The binder covers a largely helical, glutamate- and aspartate-rich surface of a YkgJ family cysteine cluster protein from Cyanobacteriota, where a few aromatic and aliphatic side chains lie among the charges. The binder is a 126-residue nanobody. Every structure and outcome here reflects a computational model's picture of the interface rather than an experiment.

Target sequence, possibly one domain of the protein: MATWKCVKQCGACCHLDPEERPDIAEYLTPEELSLYLSMVGEGGWCINYDRLKRECKIYSNRPRFCRVEPEIFLDMYGIEPEEVNDFAIECCEQQISGVYGDRSLEMVRFSREVGDW

Starting nanobody: QVQLVESGGGLVQAGDSLRLSCAASGRTISFYVIGWFRQALGKEREFVAVISGKGESTYYTDSVKGRFTISRDNAKNTVYLQMNSLKPEDTAVYYCARSKHPLAPLSPDEEAYDYWGQGTQVTVSS

Predicted structure:
């Protein structure tokens, strides 16, 4: 049974390109949307993403739309607590596929780490 | 990679009913919008029906409204199209398709979908 976790040095969630997320405004408050758009940097990568270390520079202080937490997922997406694990895995796999590809090293590492091999 | 396989098509008479199934494998279709499309011989593929990820919302093209019902069973990774009061103009190959993103809005546009089944033939004789 697969169990979601934030896989170190993945980086997929830090690719914020609005064209890849056409419906993002439906899930964010106006203030959050303004913050989100202000974080979009060169090539669609978050300005807080450290490309050399492949990690978020502000990980412990991430906005709520960057965190996988039951209360946040219920409020933002209507995802019940018992659905959070499966939803997070699916969202991460979809994001990794879009950023790196289905056959990428990043996908292999994610699948192995969460037990969805 | 998700794979979608349609089944349940066949040859029936006008007024009959059929139930099509769209079974997914490889990955879940939970949280995704699923649409049914159809293509009659010599015509462009057209939208039929769409259902939201949890099944709470549906939308139908006008010509099937009241006769067709889309539903889903996420535990079985399957979406259904119940087709009642079939007419000869319903004759087509029927395709199911999955939206690109989880929680996508309902859409009648083919471009909103990135995984397609191979299709199942429905033929309605008069």
């Amino acid at each position: 049974m697969a169990t979601w976790k934030c896989v170190k040095q993945c980086g997929a969630c830090c690719h914020l390109d609005p064209e890849e997320r056409p419906d993002i405004a439906e899930y964010l408050t106006p203030e959050e949307l303004s913050l989100y758009l202000s974080m979009v940097g060169e090539g669609g990568w978050c300005i807080n993403y450290d490309r050399l270390k492949r990690e978020c520079k502000i990980y412990s202080n991430r906005p709520r739309f960057c965190r996988v937490e039951p209360e946040i997922f219920l409020d933002m997406y209507g995802i019940e607590p018992e659905e959070v694990n499966d939803f997070a895995i699916e969202c991460c796999e979809q994001q990794i596929s879009g950023v790196y590809g289905d056959r990428s090293l990043e996908m292999v590492r994610f699948s192995r780490e969460v037990g969805d091999w | 990679q998700v794979q979608l396989v349609e089944s349940g098509g066949g040859l029936v008479q006008a007024g009959d009913s059929l139930r099509l199934s769209c079974a997914a494998s490889g990955r879940t279709i939970s949280f995704y919008v699923i649409g049914w499309f159809r293509q009659a011989l010599g015509k462009e593929r057209e939208f039929v029906a769409v259902i939201s990820g949890k099944g709470e919302s549906t939308y139908y093209t006008d010509s099937v409204k009241g006769r067709f019902t889309i539903s889903r069973d996420n535990a079985k990774n399957t979406v259904y199209l119940q087709m009642n009061s079939l007419k000869p103009e319903d004759t087509a190959v029927y395709y199911c398709a999955r939206s690109k993103h989880p929680l996508a809005p309902l859409s009648p546009d083919e471009e909103a979908y990135d995984y397609w089944g191979q299709g199942t033939q429905v033929t309605v004789s008069s």

Numbering runs sequentially along each chain and follows no antibody scheme. In the starting CDR1, Arg27 forms salt bridges with target Glu90 and Glu93, Thr28 rests on target Glu90, and Phe31 and Tyr32 lie along the same helix. Lys54 in CDR2 pairs with target Glu83. In CDR3, Lys100 reaches target Gln94, and Leu103 sits against target Tyr77 and Phe87. This nanobody is the first lead, and each design is built from whichever lead is current.

What F31Y with Y32R produces is weaker predicted binding. In the lead, binder Phe31 lies against target Ile79, Glu83, Asp86 and Phe87, while binder Tyr32 hydrogen-bonds to target Glu90 and Gln94. The variant cannot be placed reliably, so its contacts are unknown. A hydroxyl may be unwelcome in the partly hydrophobic site, or arginine may replace the tyrosine ring poorly. Neither substitution is kept.

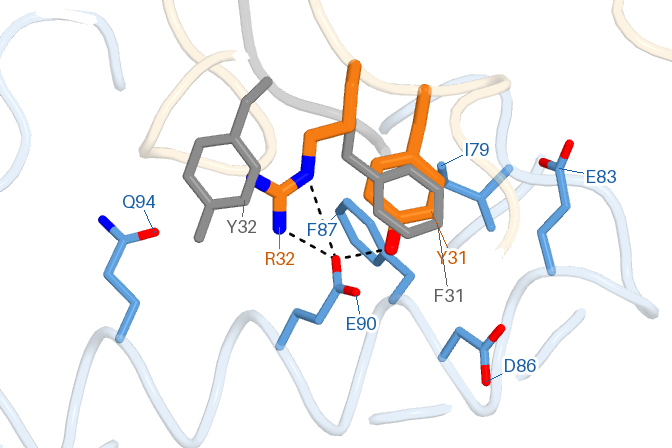
F31Y and Y32R with target Ile79, Glu83, Asp86, Phe87, Glu90 and Gln94, showing old side chains in gray, new ones in orange and target residues in blue. Dashes in these pictures mark polar contacts in a single prediction; the text goes by what most predictions agree on, which may be fewer bonds.

With K100R and P105R in CDR3, the binder is predicted to outbind the current lead. Binder Pro105 only grazes target Asp23, whereas Arg105 forms a salt bridge and a backbone hydrogen bond with it. Binder Arg100 makes only light contact, giving up the lysine's backbone bond to target Gln94. Elsewhere, binder Arg27 gains a salt bridge to target Asp116, and binder Tyr32 loses its bond to Gln94. The charge pair at Asp23 is a plausible source of the gain, though neither substitution is tested alone. Both are carried forward.

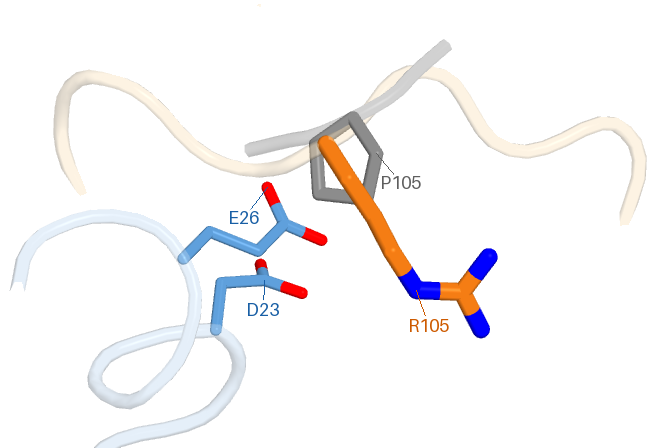
P105R beside target Asp23 and Glu26.

The R27S, F31W and L103F design is modelled as a far weaker binder than the current lead. Serine cannot reproduce the salt bridges from binder Arg27 to target Glu90, Glu93 and Asp116. The other substitutions enlarge side chains that both meet target Phe87, which may crowd that patch. No dependable pose emerges to separate these explanations, and the lead stands.

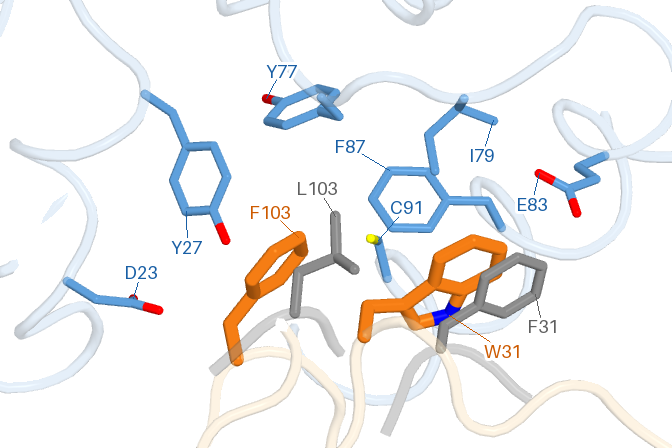
F31W and L103F among target residues including Tyr27, Tyr77, Ile79 and Phe87.

Taken together, S30R, H101N and S107N give tighter predicted binding than the current lead. In CDR1, Ser30 has no lasting contact, but Arg30 forms salt bridges with target Glu83 and Asp86, which lie about a helical turn apart. In CDR3, Asn101 exchanges the histidine's contact with target Pro22 for a hydrogen bond to the backbone of target Glu20. Binder position 107 stays unengaged. Binder Arg27 also shifts, losing salt bridges to target Glu93 and Asp116 and bonding to Gln94. The new polar contacts probably outweigh those losses, and all three substitutions enter the lead.

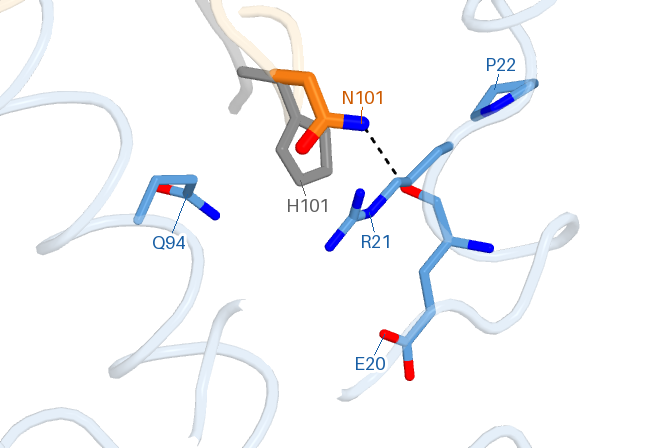
H101N with target Glu20, Arg21, Pro22 and Gln94.

Here R27T, T28H and R98Y are examined, and computed binding is greatly diminished. In the lead, binder Arg27 pairs with target Glu90 and Asp102, binder Thr28 rests on Glu90, and binder Arg27 and Arg98 hydrogen-bond to target Gln94. The variant has no trustworthy placement. Removing long, positive side chains from an acidic surface is a likely cost, and the design is dropped.

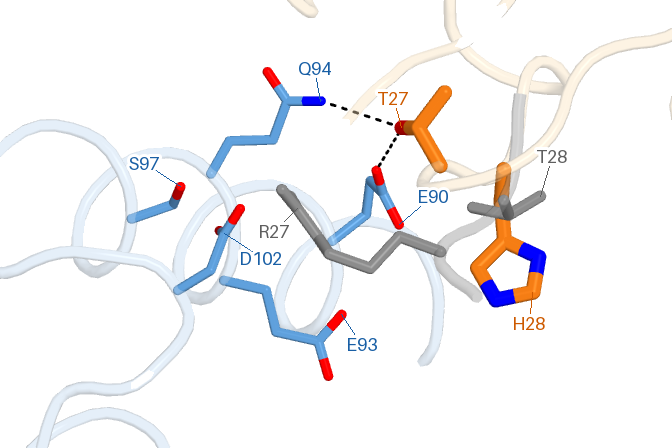
R27T and T28H with target Glu90, Glu93, Gln94, Ser97 and Asp102.

Consider N101P with P102N, which is predicted to worsen binding sharply. Binder Pro101 lies against target Gln94 but lacks the amide that bonded to target Glu20. Binder Asn102 merely brushes target Tyr27, whereas the proline it replaces sat on target Cys91. Backbone bonds from binder Arg100 and Arg105 also disappear, suggesting that moving the proline by one position reshapes CDR3. The lead is unchanged.

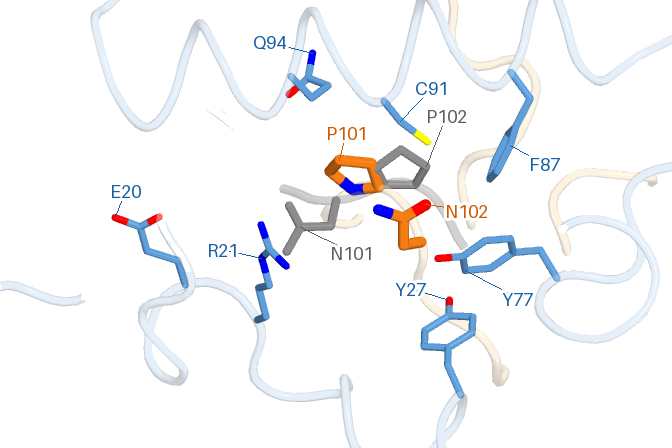
N101P and P102N among target residues including Glu20, Tyr27, Cys91 and Gln94.

What F31M with P102T produces is essentially unaltered predicted binding. The nanobody, however, adopts a different pose. Binder Met31 meets target Tyr27, Tyr77 and Phe87, where phenylalanine met Ile79, Asp86 and Phe87. Binder Thr102 leaves target Cys91 for Phe87 and makes a backbone bond to target Gln94. Because the pose changes, this is weak evidence that either substitution suits the original arrangement. Neither is adopted.

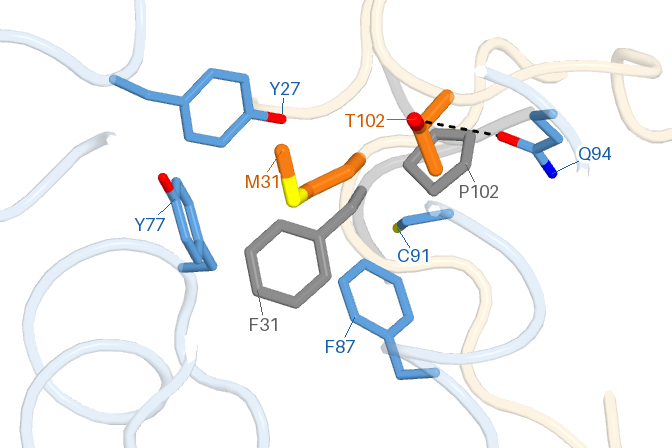
F31M and P102T with target Tyr27, Tyr77, Phe87, Cys91 and Gln94, with the old binder laid onto the new pose.

With S52A in CDR2 and P108V in CDR3, the binder is expected to outbind the current lead. Neither position holds a stable target contact before or after, so direct contacts do not explain the result. Binder Lys54 trades its hydrogen bond to the backbone of target Gly78 for close contact with Gly78 and Ile79 and a salt bridge to Glu83. Binder Arg105 loses its salt bridge to target Asp23. An indirect effect on loop shape is possible, and both substitutions are carried forward.

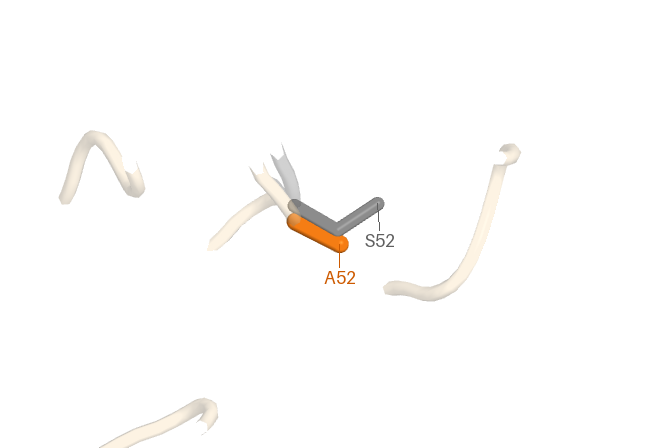
S52A, with no target residue near enough to be drawn.

Built from this new lead, the R30Y and R100D design is predicted to be much the weaker binder. Binder Tyr30 offers a hydrogen bond to target Glu83 in place of arginine's salt bridges to Glu83 and Asp86. Binder Asp100 keeps the backbone bond that Arg100 now makes to target Gln94, but brings a negative charge toward an acidic surface. Both substitutions plausibly erode charge complementarity, and neither is kept.

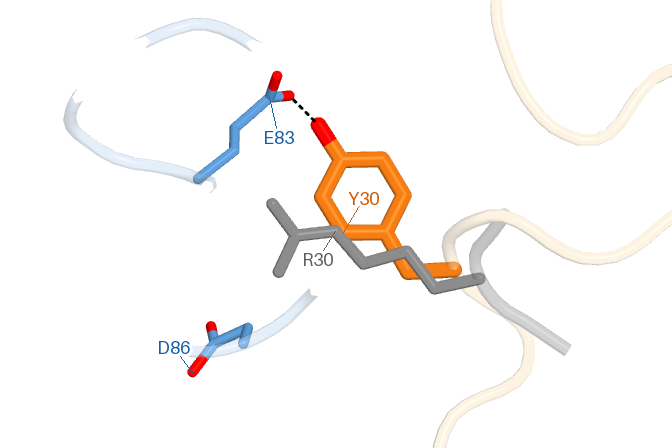
R30Y beside target Glu83 and Asp86.

Taken as a pair, F31L and R100L are expected to leave the nanobody binding far less tightly. Leucine may cover target Ile79, Asp86 and Phe87 less well than the flat ring of binder Phe31, and at binder position 100 it removes a positive charge. With no credible pose for the variant, these remain guesses. The lead is retained.

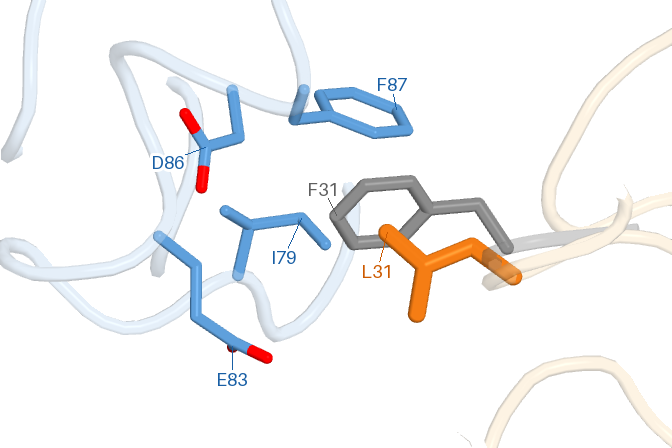
F31L with target Ile79, Glu83, Asp86 and Phe87, with the variant laid onto the earlier design's pose.

Here the substitutions are R30L and R100P, and modelled binding is severely diminished. Binder Leu30 makes no persistent contact, so the salt bridges to target Glu83 and Asp86 vanish. Even proline preserves the backbone bond from binder position 100 to target Gln94, although binder Tyr115 loses its bond to that glutamine. Lost charge is again a reasonable explanation, and the design is set aside.

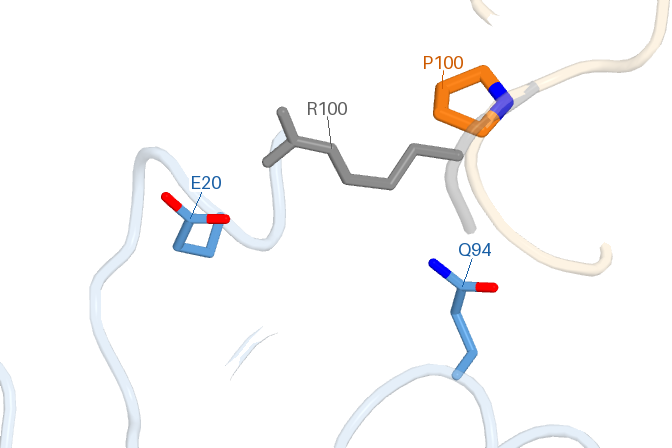
R100P with target Glu20 and Gln94.

Consider N101F with R105G, which worsens predicted binding. Binder Phe101 leans on target Glu20 and Pro22 but cannot supply the asparagine's hydrogen bond. Binder Gly105 retains the backbone bond to target Asp23 while losing arginine's packing there and its salt bridge, now with target Glu26. Binder Arg27 also lets go of target Glu93 and Gln94. The added nonpolar contact apparently fails to repay these losses, so the lead stays.

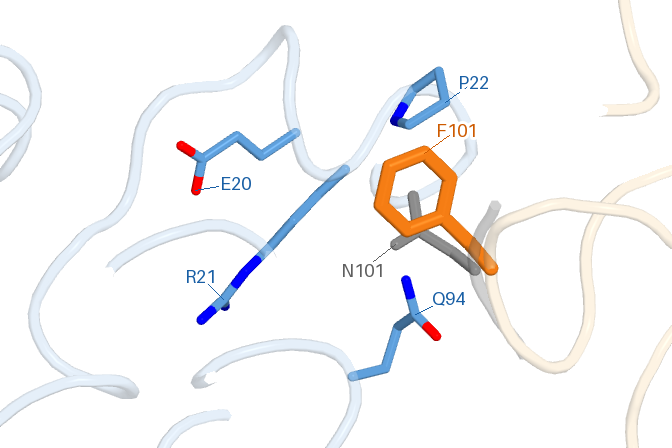
N101F with target Glu20, Arg21, Pro22 and Gln94.

What R100Y with L103I produces is weaker computed binding. Binder Leu103 nestles against target Tyr77, Ile79 and Phe87 and makes a backbone bond to target Tyr27, whereas Ile103 only rests on Tyr27. Isoleucine branches closer to the backbone and may reach the hydrophobic patch less easily. Binder Tyr100 keeps the backbone bond to target Gln94 but lacks a charge, so either substitution could contribute. Both are discarded.

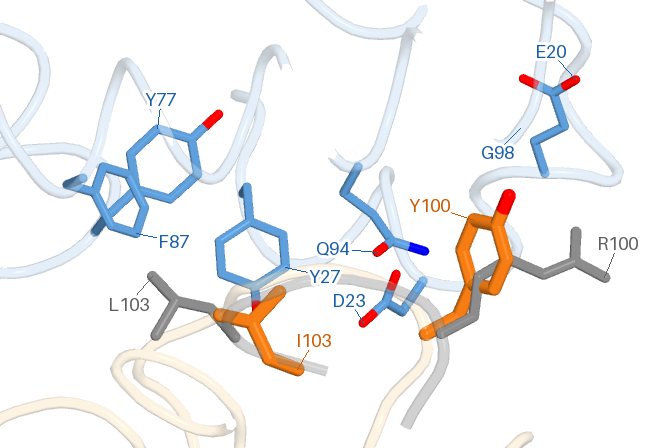
L103I and R100Y among target residues including Tyr27, Tyr77, Phe87 and Gln94.

With R30Y, K54V and L103N in place, the binder is predicted to fall far short of the current lead. Binder Tyr30 hydrogen-bonds to target Glu83 and binder Val54 touches target Ile79, but the salt bridges from these positions are gone. Binder Asn103 still meets target Tyr27 and Phe87 and bonds to the backbone of Tyr77, yet gives up leucine's packing against Tyr77 and Ile79. Losses of charge pairing and hydrophobic contact probably combine, and the design is not pursued.

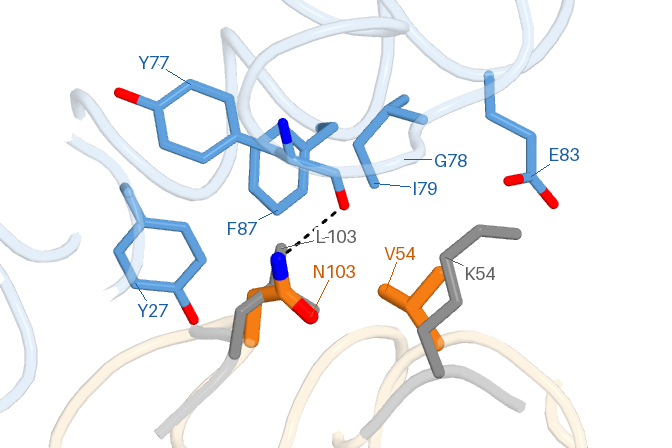
L103N and K54V with target Tyr27, Tyr77, Gly78, Ile79, Glu83 and Phe87.

The N101R and R105Y design is modelled as a weaker binder than the lead it comes from. Binder Arg101 keeps the bond to the backbone of target Glu20 and adds one to target Gln95. Binder Tyr105 stays on target Asp23 and replaces the salt bridge to target Glu26 with packing and a hydrogen bond. These local contacts do not clearly explain the decline, though binder Gln1 and Arg27 lose bonds to target Asp102 and Gln94, respectively. The lead holds.

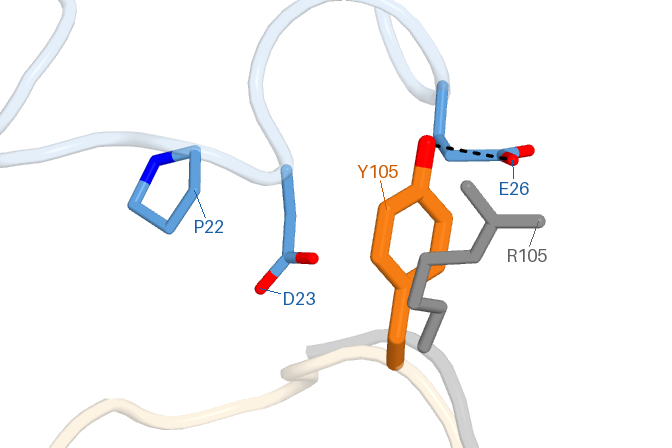
R105Y with target Pro22, Asp23 and Glu26.

Taken together, Y32Q and P102L are predicted to loosen binding greatly. Binder Gln32 still hydrogen-bonds to target Glu90, but lacks the tyrosine's packing there and its bond to target Gln94. Binder Leu102 extends beyond target Cys91 to contact Glu90 and Gln94. Meanwhile, binder Arg27 loses its salt bridge to Glu90, and binder Arg27 and Arg98 lose their bonds to Gln94. The substitutions seem to disrupt a shared polar network, and neither is retained.

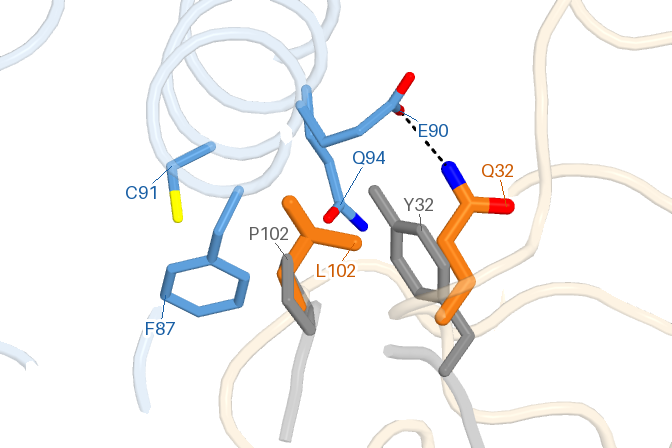
P102L and Y32Q with target Phe87, Glu90, Cys91 and Gln94.

Here R30K is examined with R98V, and expected binding is much diminished. Binder Lys30 preserves the salt bridges to target Glu83 and Asp86, while binder Val98 loses the arginine's bond to target Gln94. Binder Arg27, Lys54 and Tyr115 also lose links to target Glu90, Glu83 and Gln94, respectively. The contacts cast more suspicion on R98V, although its effect is not isolated. The lead remains as it was.

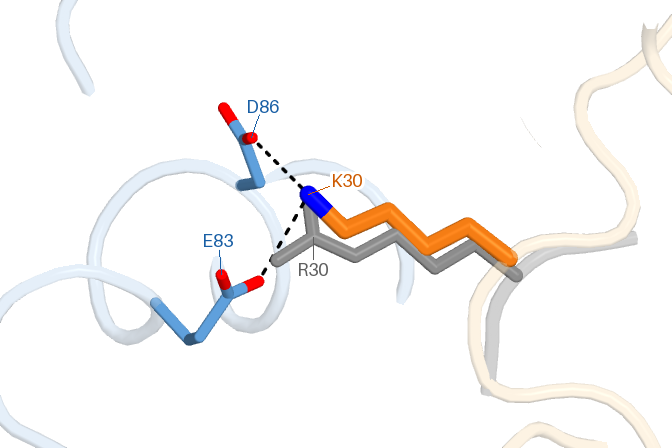
R30K beside target Glu83 and Asp86.

Consider R100Y with A104I, which worsens modelled binding. Binder Tyr100 maintains the backbone bond to target Gln94, and binder Ile104 presses against target Asp23, which alanine only skimmed. However, binder Arg27 loses its bond to Gln94, and binder Lys54 lifts off target Gly78 and Ile79. A hydrophobic group beside a carboxylate may offer little to offset these losses and the missing charge. Neither substitution is carried forward.

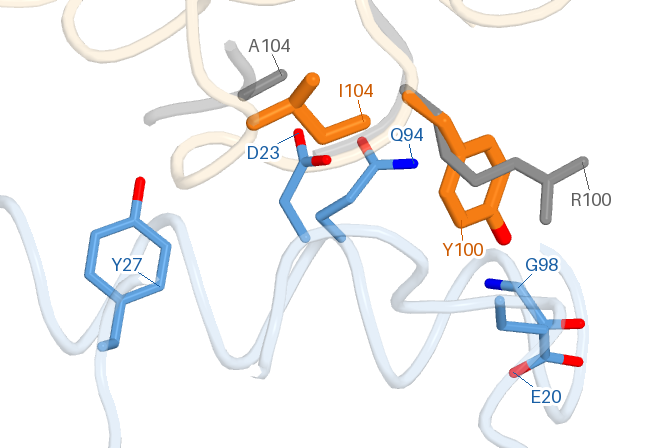
R100Y and A104I with target Glu20, Asp23, Tyr27, Gln94 and Gly98.

The best design overall is the lead established by S52A and P108V, which also carries S30R, K100R, H101N, P105R and S107N. It is predicted to bind far better than the starting nanobody, with moderate confidence in the modelled interface.

Final sequence: QVQLVESGGGLVQAGDSLRLSCAASGRTIRFYVIGWFRQALGKEREFVAVIAGKGESTYYTDSVKGRFTISRDNAKNTVYLQMNSLKPEDTAVYYCARSRNPLARLNVDEEAYDYWGQGTQVTVSS

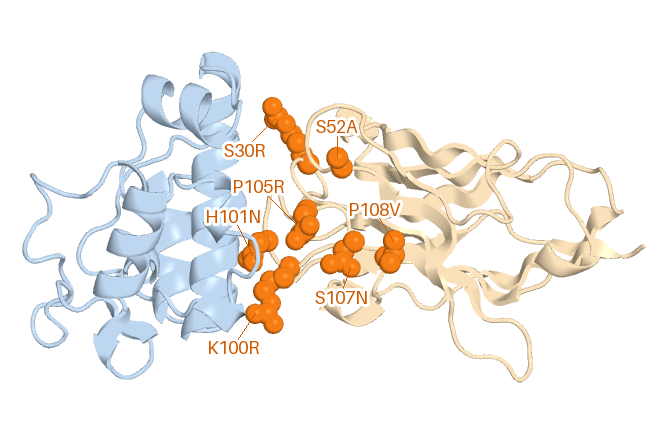
The whole final complex, with the target in pale blue, the binder in pale orange and side chains that differ from the start as orange spheres.

The predictions favor a binder that meets this target's acidic residues with long, positive side chains. Binder Arg27 pairs with target Glu90, binder Arg30 with target Glu83 and Asp86, binder Lys54 with target Glu83, and binder Arg105 with target Glu26 or Asp23. Arginine also appears preferable at binder position 100, although its hydrogen bond uses the backbone and its replacements always come with other substitutions.

On the hydrophobic patch of target Tyr77, Ile79 and Phe87, the favored binder residues are Phe31 and Leu103, with binder Pro102 against nearby target Cys91. Target Gln94 is a hydrogen-bonding hub for binder Arg27, Tyr32, Arg98, Arg100 and Tyr115, and binder Asn101 supplies a donor for the backbone of target Glu20. Binder Ala52 and Val108 are favored as a pair despite making no steady contact.

The predictions disfavor designs that strip positive charge, add negative charge, enlarge the hydrophobic anchors or make them polar, shift the proline at binder position 102, or disturb the bonds around target Glu90 and Gln94. Since the substitutions come in groups, these patterns are firmer than any verdict on a single side chain.